# Editing a minibinder against a Chlamydomonadales peroxiredoxin

The target was a thioredoxin-dependent peroxiredoxin from Chlamydomonadales.

Target sequence: MLSLAPSLGAPALRARPSAMRMRAAAPRRAPAVAVRALAVGDSLPSFTLETDTGSQLSSKDMVRDHGAVLFIYPQACTSGCTLQAGQFRDNLRTFADSGYAVYGMSADPPAAQAGWKKEHGYQYPLLSDPSKQVLGALGALGPDGSIRRCHFVVAKGGRVEDAQVGVGSKDSVPKALAFVATRAAAK

Starting minibinder sequence: MSFFEKQLKKTKLSESKKEFFRKNKDKLKDTLDMFKEIIGEYGKDFSDEEIEKAALNLLFSVFGNLLQ

This is the structural model for those sequences.
């Protein structure tokens, strides 16, 4: 039967510190620059990335004809990322009916994205950012350079409508679905 | 007619899908309540009726699309 409902239970209360062993180097550092994540009202940064098929996709193209839900996953082929991506797959038509296409992004190379997509039957582009430059510009990196799970809902034309940084794997899709439902109600 | 039934009749779902929702209304209640909670958080200016309408339409879309 429909498995989406059980997986949409209450948000899990989890602390998952992104701890990394720092080499003690000492001394007087320049002040830390806070890198803030994309926020509601910001414009999606300009970028062009290779997809899982080897083609190039620009941020402009992502939002030219429709809105976009861009979700960020730390690493392809892991259980949490597979849960998140599977839930987007299972709801792709609902997002499309609301005027949004779905895109995934991580630092995995295109071939790893393609294998993951084929294994699980994902039907949306997976963008590859191996240098993490775009992920950094989106604010999806923690202080140690690790990738945070995120999703951004972006209007047609590129304005950010919702931003969920550090979202749980079980929580991402229910929040994205509920958000696009508020856009339909607000009309 | 209940608010649930009023909203269901407005959909373009097939009668077999509408029957699914009628038969499973109680089983879908927890999911509906979760959608209402999240929608209420995003739509602070929404009335209770607007929240329930949006949540029902989302429920019908999500499960209607899964049912093929």
């Amino acid at each position: 039967m429909l498995s989406l409902a059980p997986s949409l239970g209450a948000p899990a209360l989890r602390a998952r510190p992104s701890a990394m062993r720092m080499r003690a180097a000492a001394p007087r550092r320049a002040p830390a620059v806070a890198v803030r994540a994309l926020a509601v009202g910001d414009s999606l940064p300009s970028f062009t990335l290779e997809t899982d098929t080897g083609s190039q996709l620009s941020s402009k193209d992502m939002v030219r004809d429709h809105g976009a839900v861009l979700f960020i996953y730390p690493q392809a082929c892991t259980s949490g990322c597979t849960l998140q991506a599977g839930q987007f797959r299972d709801n792709l038509r609902t997002f499309a009916d609301s005027g949004y296409a779905v895109y995934g992004m991580s630092a995995d190379p295109p071939a790893a994205q393609a294998g993951w997509k084929k294994e699980h039957g994902y039907q949306y582009p997976l963008l590859s950012d191996p240098s993490k430059q775009v992920l950094g510009a989106l604010g999806a990196l923690g202080p140690d350079g690790s990738i945070r799970r995120c999703h951004f809902v972006v209007a047609k034309g590129g304005r950010v409508e919702d931003a969920q940084v550090g979202v749980g794997s079980k929580d991402s899709v229910p929040k994205a679905l509920a958000f696009v439902a508020t856009r339909a109600a607000a009309k | 007619m209940s608010f649930f039934e009023k909203q269901l009749k407005k959909t373009k779902l097939s009668e077999s899908k509408k029957e699914f929702f009628r038969k499973n209304k109680d089983k879908l209640k927890d999911t509906l309540d979760m959608f209402k909670e999240i929608i209420g958080e995003y739509g602070k200016d929404f009335s209770d009726e607007e929240i329930e309408k949006a949540a029902l339409n989302l429920l019908f879309s999500v499960f209607g699309n899964l049912l093929q």

All structures and outcomes described here came from computation, and none was measured in an experiment.

## Round 1: Y to I at position 42 and V to R at position 62

On this prediction, changing the binder's Y to I at position 42 and V to R at position 62 made binding much weaker. Y42, in the binder's second helix, had hydrogen-bonded to target D162 and Q164 while resting against D162, A178, F179 and T182. V62, in the third helix, had touched target L177.

The variant could not be placed reliably on the target. Isoleucine lacks tyrosine's ring and hydroxyl, and arginine brings a long, charged chain to a greasy contact, so either edit could have been responsible.

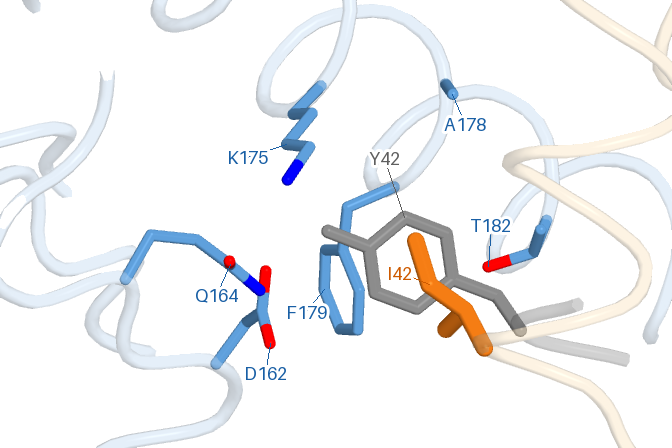
Y to I at position 42 near target D162, Q164, A178 and F179, with the old side chain in gray, the new one in orange and target residues in blue. Throughout, dashed lines are the polar contacts of just the one model drawn; some don't hold up in repeat predictions, and the text doesn't count them.

## Round 2: Y to Q at position 42

The binder was modified by Y to Q at position 42, and its predicted affinity fell sharply. No dependable binding arrangement emerged. Glutamine can form hydrogen bonds, but it is shorter and more flexible than tyrosine. It probably could not reach target D162 and Q164 while also covering A178 and F179.

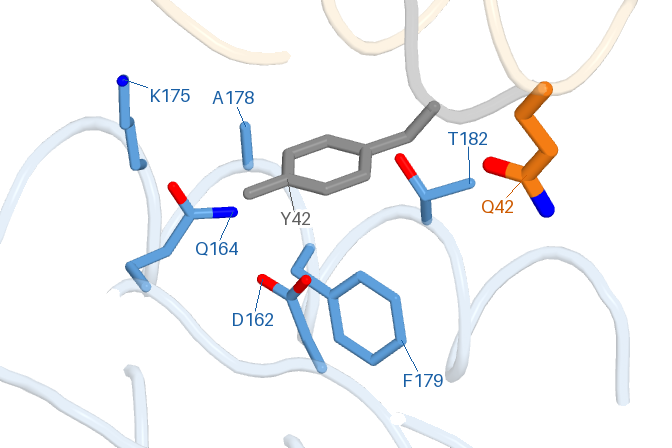
Y to Q at position 42, shown with target D162, Q164, A178, F179 and T182.

## Round 3: V to A at position 62

Swapped into the parent sequence, V to A at position 62 severely impaired modelled binding. The valine had leaned on target L177, whereas the alanine variant found no convincing position on the target. Trimming the side chain to a methyl group likely left this hydrophobic contact underfilled.

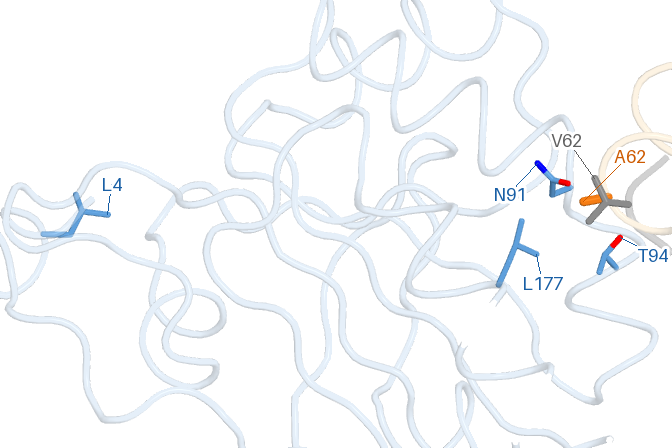
V to A at position 62, shown with target N91, T94 and L177.

## Round 4: Y to W at position 42

The variant with Y to W at position 42 showed a large loss in computed affinity. How it would sit on the target was uncertain. Tryptophan is aromatic too, but it is bulkier and has no hydroxyl to offer target D162 and Q164. Taken with the earlier edits here, this suggested that the site needed tyrosine's particular combination of ring size and polar tip.

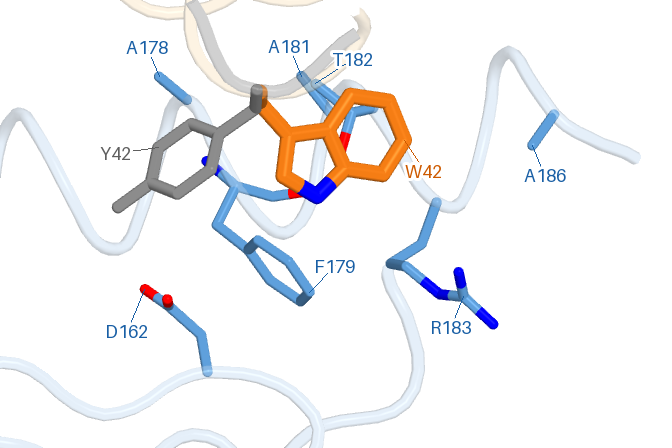
Y to W at position 42, with the variant overlaid on the earlier design's pose, near target D162, A178, F179 and T182.

## Round 5: F to Y at position 35

By this prediction, F to Y at position 35 made binding stronger. F35, in the binder's second helix, had made no consistent contact with the target, and Y35 only grazed target L177. The edit kept the ring and added a hydroxyl, but so faint a contact did not explain the gain. This variant became the parent sequence.

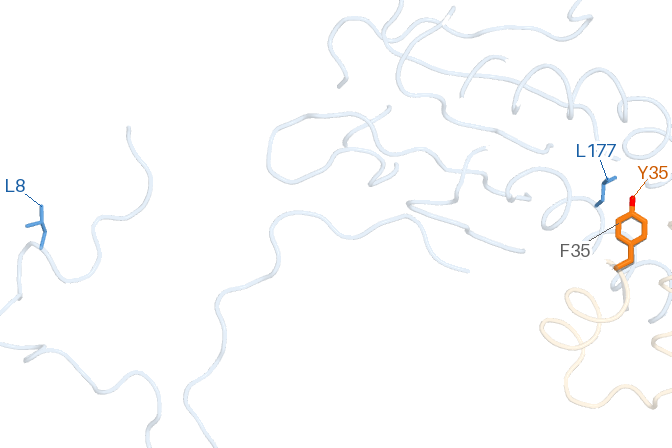
F to Y at position 35, shown with target L8 and L177.

## Round 6: V to I at position 62

With V to I at position 62, the binder's predicted affinity dropped. The longer side chain kept target L177 and also reached P174, but the binder shifted on the target. Binder Y35 now met P174, and binder N65 gained hydrogen bonds to target N91 and the backbone of D90.

In exchange, binder I38 lost target A178, binder L58 lost A181, and N65 no longer lay against R93. The extra carbon seemed to have nudged the helices out of a better fit, so the parent sequence kept valine.

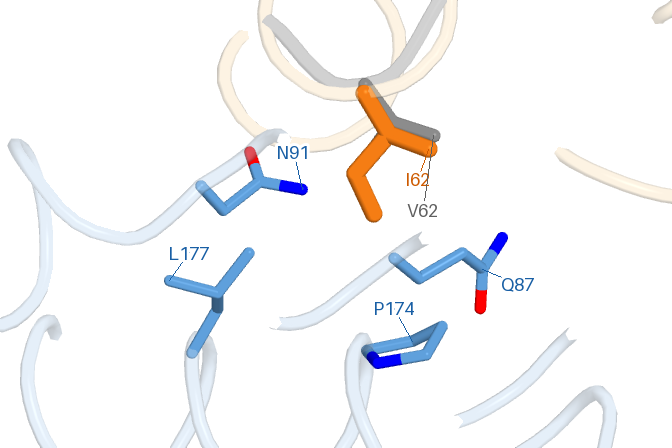
V to I at position 62, with the old binder overlaid on the new pose, near target N91, P174 and L177.

## Round 7: S to H at position 61

Introduced into the parent sequence, S to H at position 61 greatly weakened computed binding. S61, in the binder's third helix, had hydrogen-bonded to target T94, and the histidine variant had no trustworthy placement. A small hydroxyl can form such a bond at close quarters, where a bulkier ring probably could not take its place.

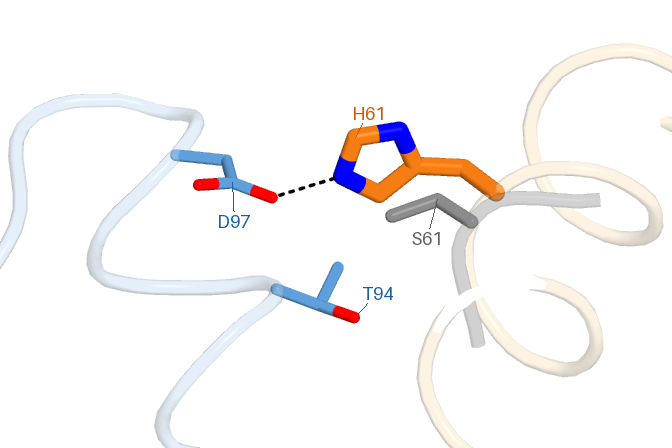
S to H at position 61, shown with target T94 and D97.

## Round 8: N to E at position 65

Assessed against the target, the variant with N to E at position 65 lost much of its predicted affinity. N65, a turn beyond S61 in the binder, had rested on target R93 and hydrogen-bonded to T94 and D97. The variant's position on the target was unresolved. Asparagine's amide can donate hydrogen bonds, while charged glutamate can only accept them and may have been repelled by D97.

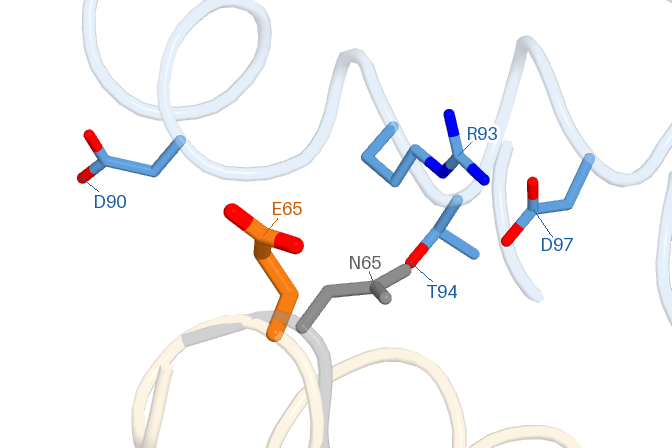
N to E at position 65, with the variant overlaid on the earlier design's pose, near target D90, R93, T94 and D97.

## Round 9: G to A at position 43

In the model, G to A at position 43 strengthened binding. G43, in the loop after the binder's second helix, had only brushed target T182, whereas A43 settled against it. Binder F46 gave up its own contact with T182, and binder S61 gained a backbone hydrogen bond to target T94.

The added methyl group plausibly filled a small gap, and it may also have steadied the loop. The edit joined Y35 in the parent sequence.

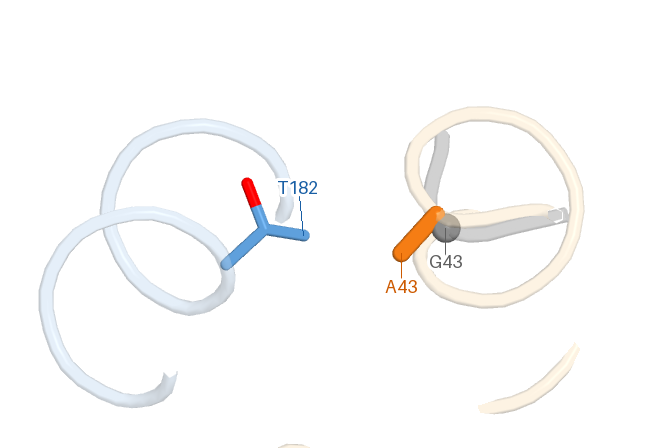
G to A at position 43, shown with target T182.

## Round 10: A to V at position 43 and L to T at position 58

The binder was altered by A to V at position 43 and L to T at position 58, and its expected affinity fell steeply. A43 had touched target T182, and L58, in the binder's third helix, had lain against target L177 and A181. No reliable complex was predicted. Valine may have crowded the loop, or the shorter, polar threonine may have left a hydrophobic patch uncovered, but the two effects could not be separated.

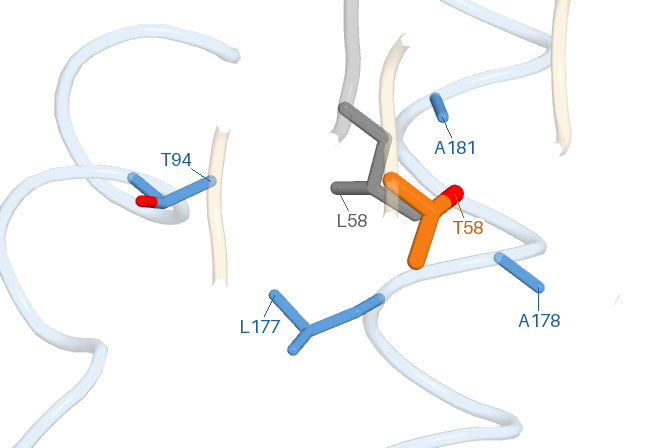
L to T at position 58, shown with target T94, L177, A178 and A181.

## Round 11: V to I at position 62, alongside A43

Placed in the parent sequence that now carried A43, V to I at position 62 badly impaired predicted binding. I62 again reached target P174 as well as L177. Binder Y35 gained P174, and binder N65 bonded to the backbone of target D90.

However, binder M34, I38 and L58 lost their respective contacts with target P174, A178 and A181. As in round 6, a closer contact at the edited position appeared to cost packing elsewhere along the target's helix.

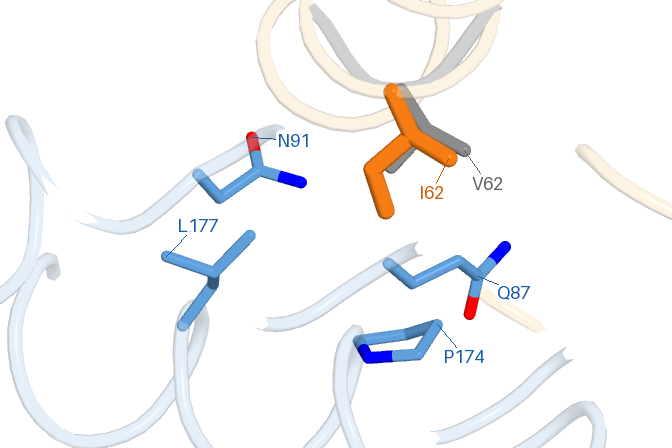
V to I at position 62, with the old binder overlaid on the new pose, near target Q87, N91, P174 and L177.

## Round 12: I to V at position 39 and A to G at position 54

The variant combining I to V at position 39 with A to G at position 54 showed a large loss in modelled affinity. I39, in the binder's second helix, had pressed against target A178 and T182, while A54, in the third, had lightly touched A181 and A185.

The variant could not be positioned with any certainty. Both edits removed carbon facing the same target helix, and glycine also tends to loosen helices, though neither edit was tested alone.

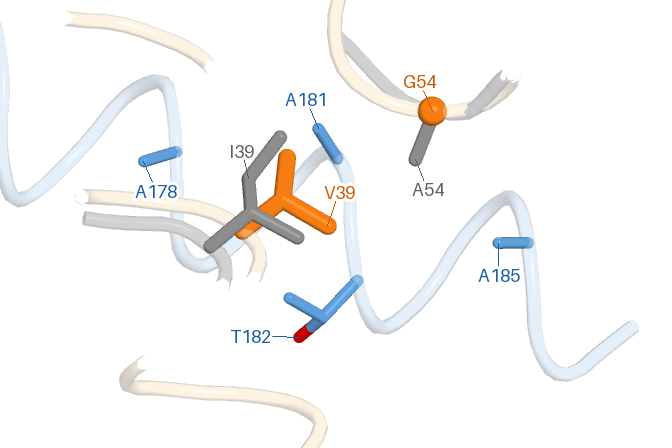
I to V at position 39 and A to G at position 54, with the variant overlaid on the earlier design's pose, near target A178, A181, T182 and A185.

## Round 13: L to M at position 58

On this prediction, L to M at position 58 made binding far weaker. Leucine's contacts with target L177 and A181 gave way to a complex with no well-defined arrangement. Methionine is hydrophobic as well, but unbranched and more flexible. Since the variant carrying threonine here had also fared poorly, leucine's shape probably mattered along with its greasiness.

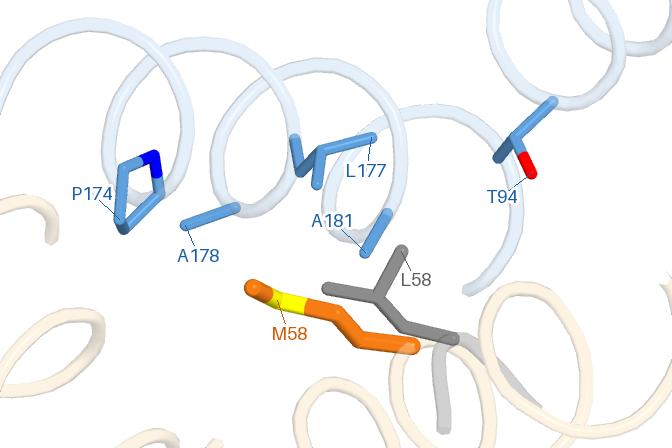
L to M at position 58, shown with target P174, L177, A178 and A181.

## Round 14: D to E at position 26 and I to L at position 38

The binder received D to E at position 26 and I to L at position 38, and its predicted affinity rose substantially. Both positions lay in its second helix. Neither D26 nor E26 made lasting contact with the target, and L38 touched target P174, K175 and A178, just as I38 had. Binder I39 traded target T182 for A181, and binder F46 regained T182.

Leucine's different branching may have seated the helix better, and both new residues generally favor helices more than those they replaced. Neither edit could be credited alone, and both entered the parent sequence.

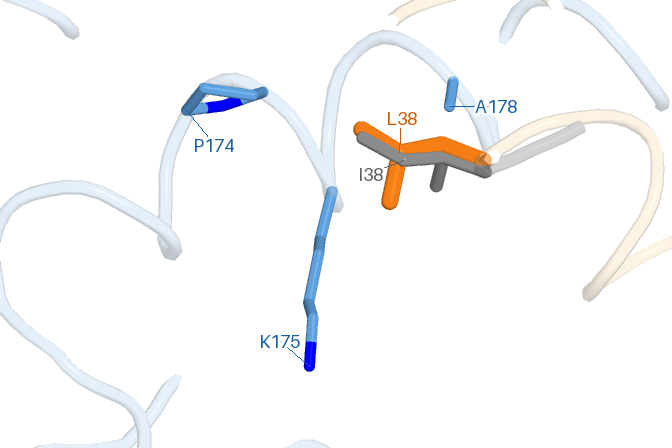
I to L at position 38, shown with target P174, K175 and A178.

## Round 15: S to R at position 61 and V to I at position 62

Swapped into the parent sequence together, S to R at position 61 and V to I at position 62 impaired computed binding. R61 lay against target T94 and D97, but serine's hydrogen bonds to T94 were gone. V62 had touched both T94 and L177 in this parent, whereas I62 kept only L177.

Binder Y35 gained target P174 and L177, while binder A43 and F46 both lost T182. Either the missing hydrogen bonds or the added bulk could have caused the decline, and the edits were not kept.

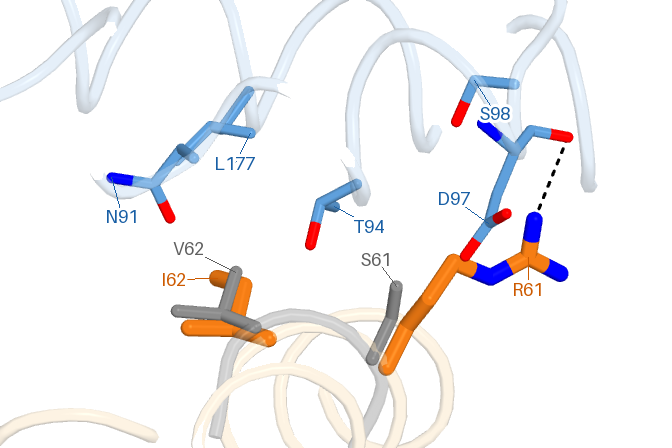
S to R at position 61 and V to I at position 62, shown with target N91, T94, D97 and L177.

## The final design and what the predictions favored

The best design overall came from round 14. It carried D to E at position 26, F to Y at position 35, I to L at position 38 and G to A at position 43. It was predicted to bind far better than the starting design, with a confidently modelled interface.

Final sequence: MSFFEKQLKKTKLSESKKEFFRKNKEKLKDTLDMYKELIGEYAKDFSDEEIEKAALNLLFSVFGNLLQ

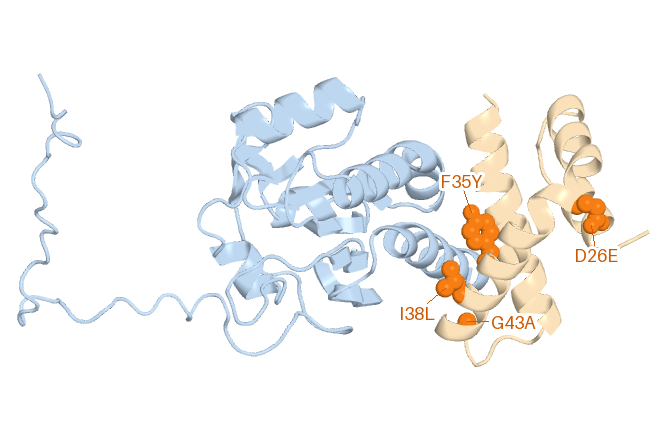
The whole final complex, with the target in pale blue, the binder in pale orange and the side chains that differ from the start as orange spheres.

The predictions favored closely fitting, mostly hydrophobic side chains along the target helix from P174 to A185. Binder M34, L38, I39, A43, F46, L58 and V62 covered this surface. Leucine suited position 58, alanine improved on glycine at 43, and valine outperformed both smaller and larger residues at 62. Tyrosine was preferred at 35, though its contacts did not show why.

Polar contacts flanked that patch. Binder position 42 called for tyrosine, whose ring lay on the target helix while it hydrogen-bonded to target D162 and Q164. On the other side, the models favored a small hydroxyl at binder S61 for target T94 and a neutral amide at binder N65 for T94 and D97, with binder L66 resting on target D90.

The predictions argued against replacing binder Y42 or L58, resizing V62, adding bulk at position 61 or putting a negative charge at 65. They favored small adjustments around these positions that left the main contacts intact.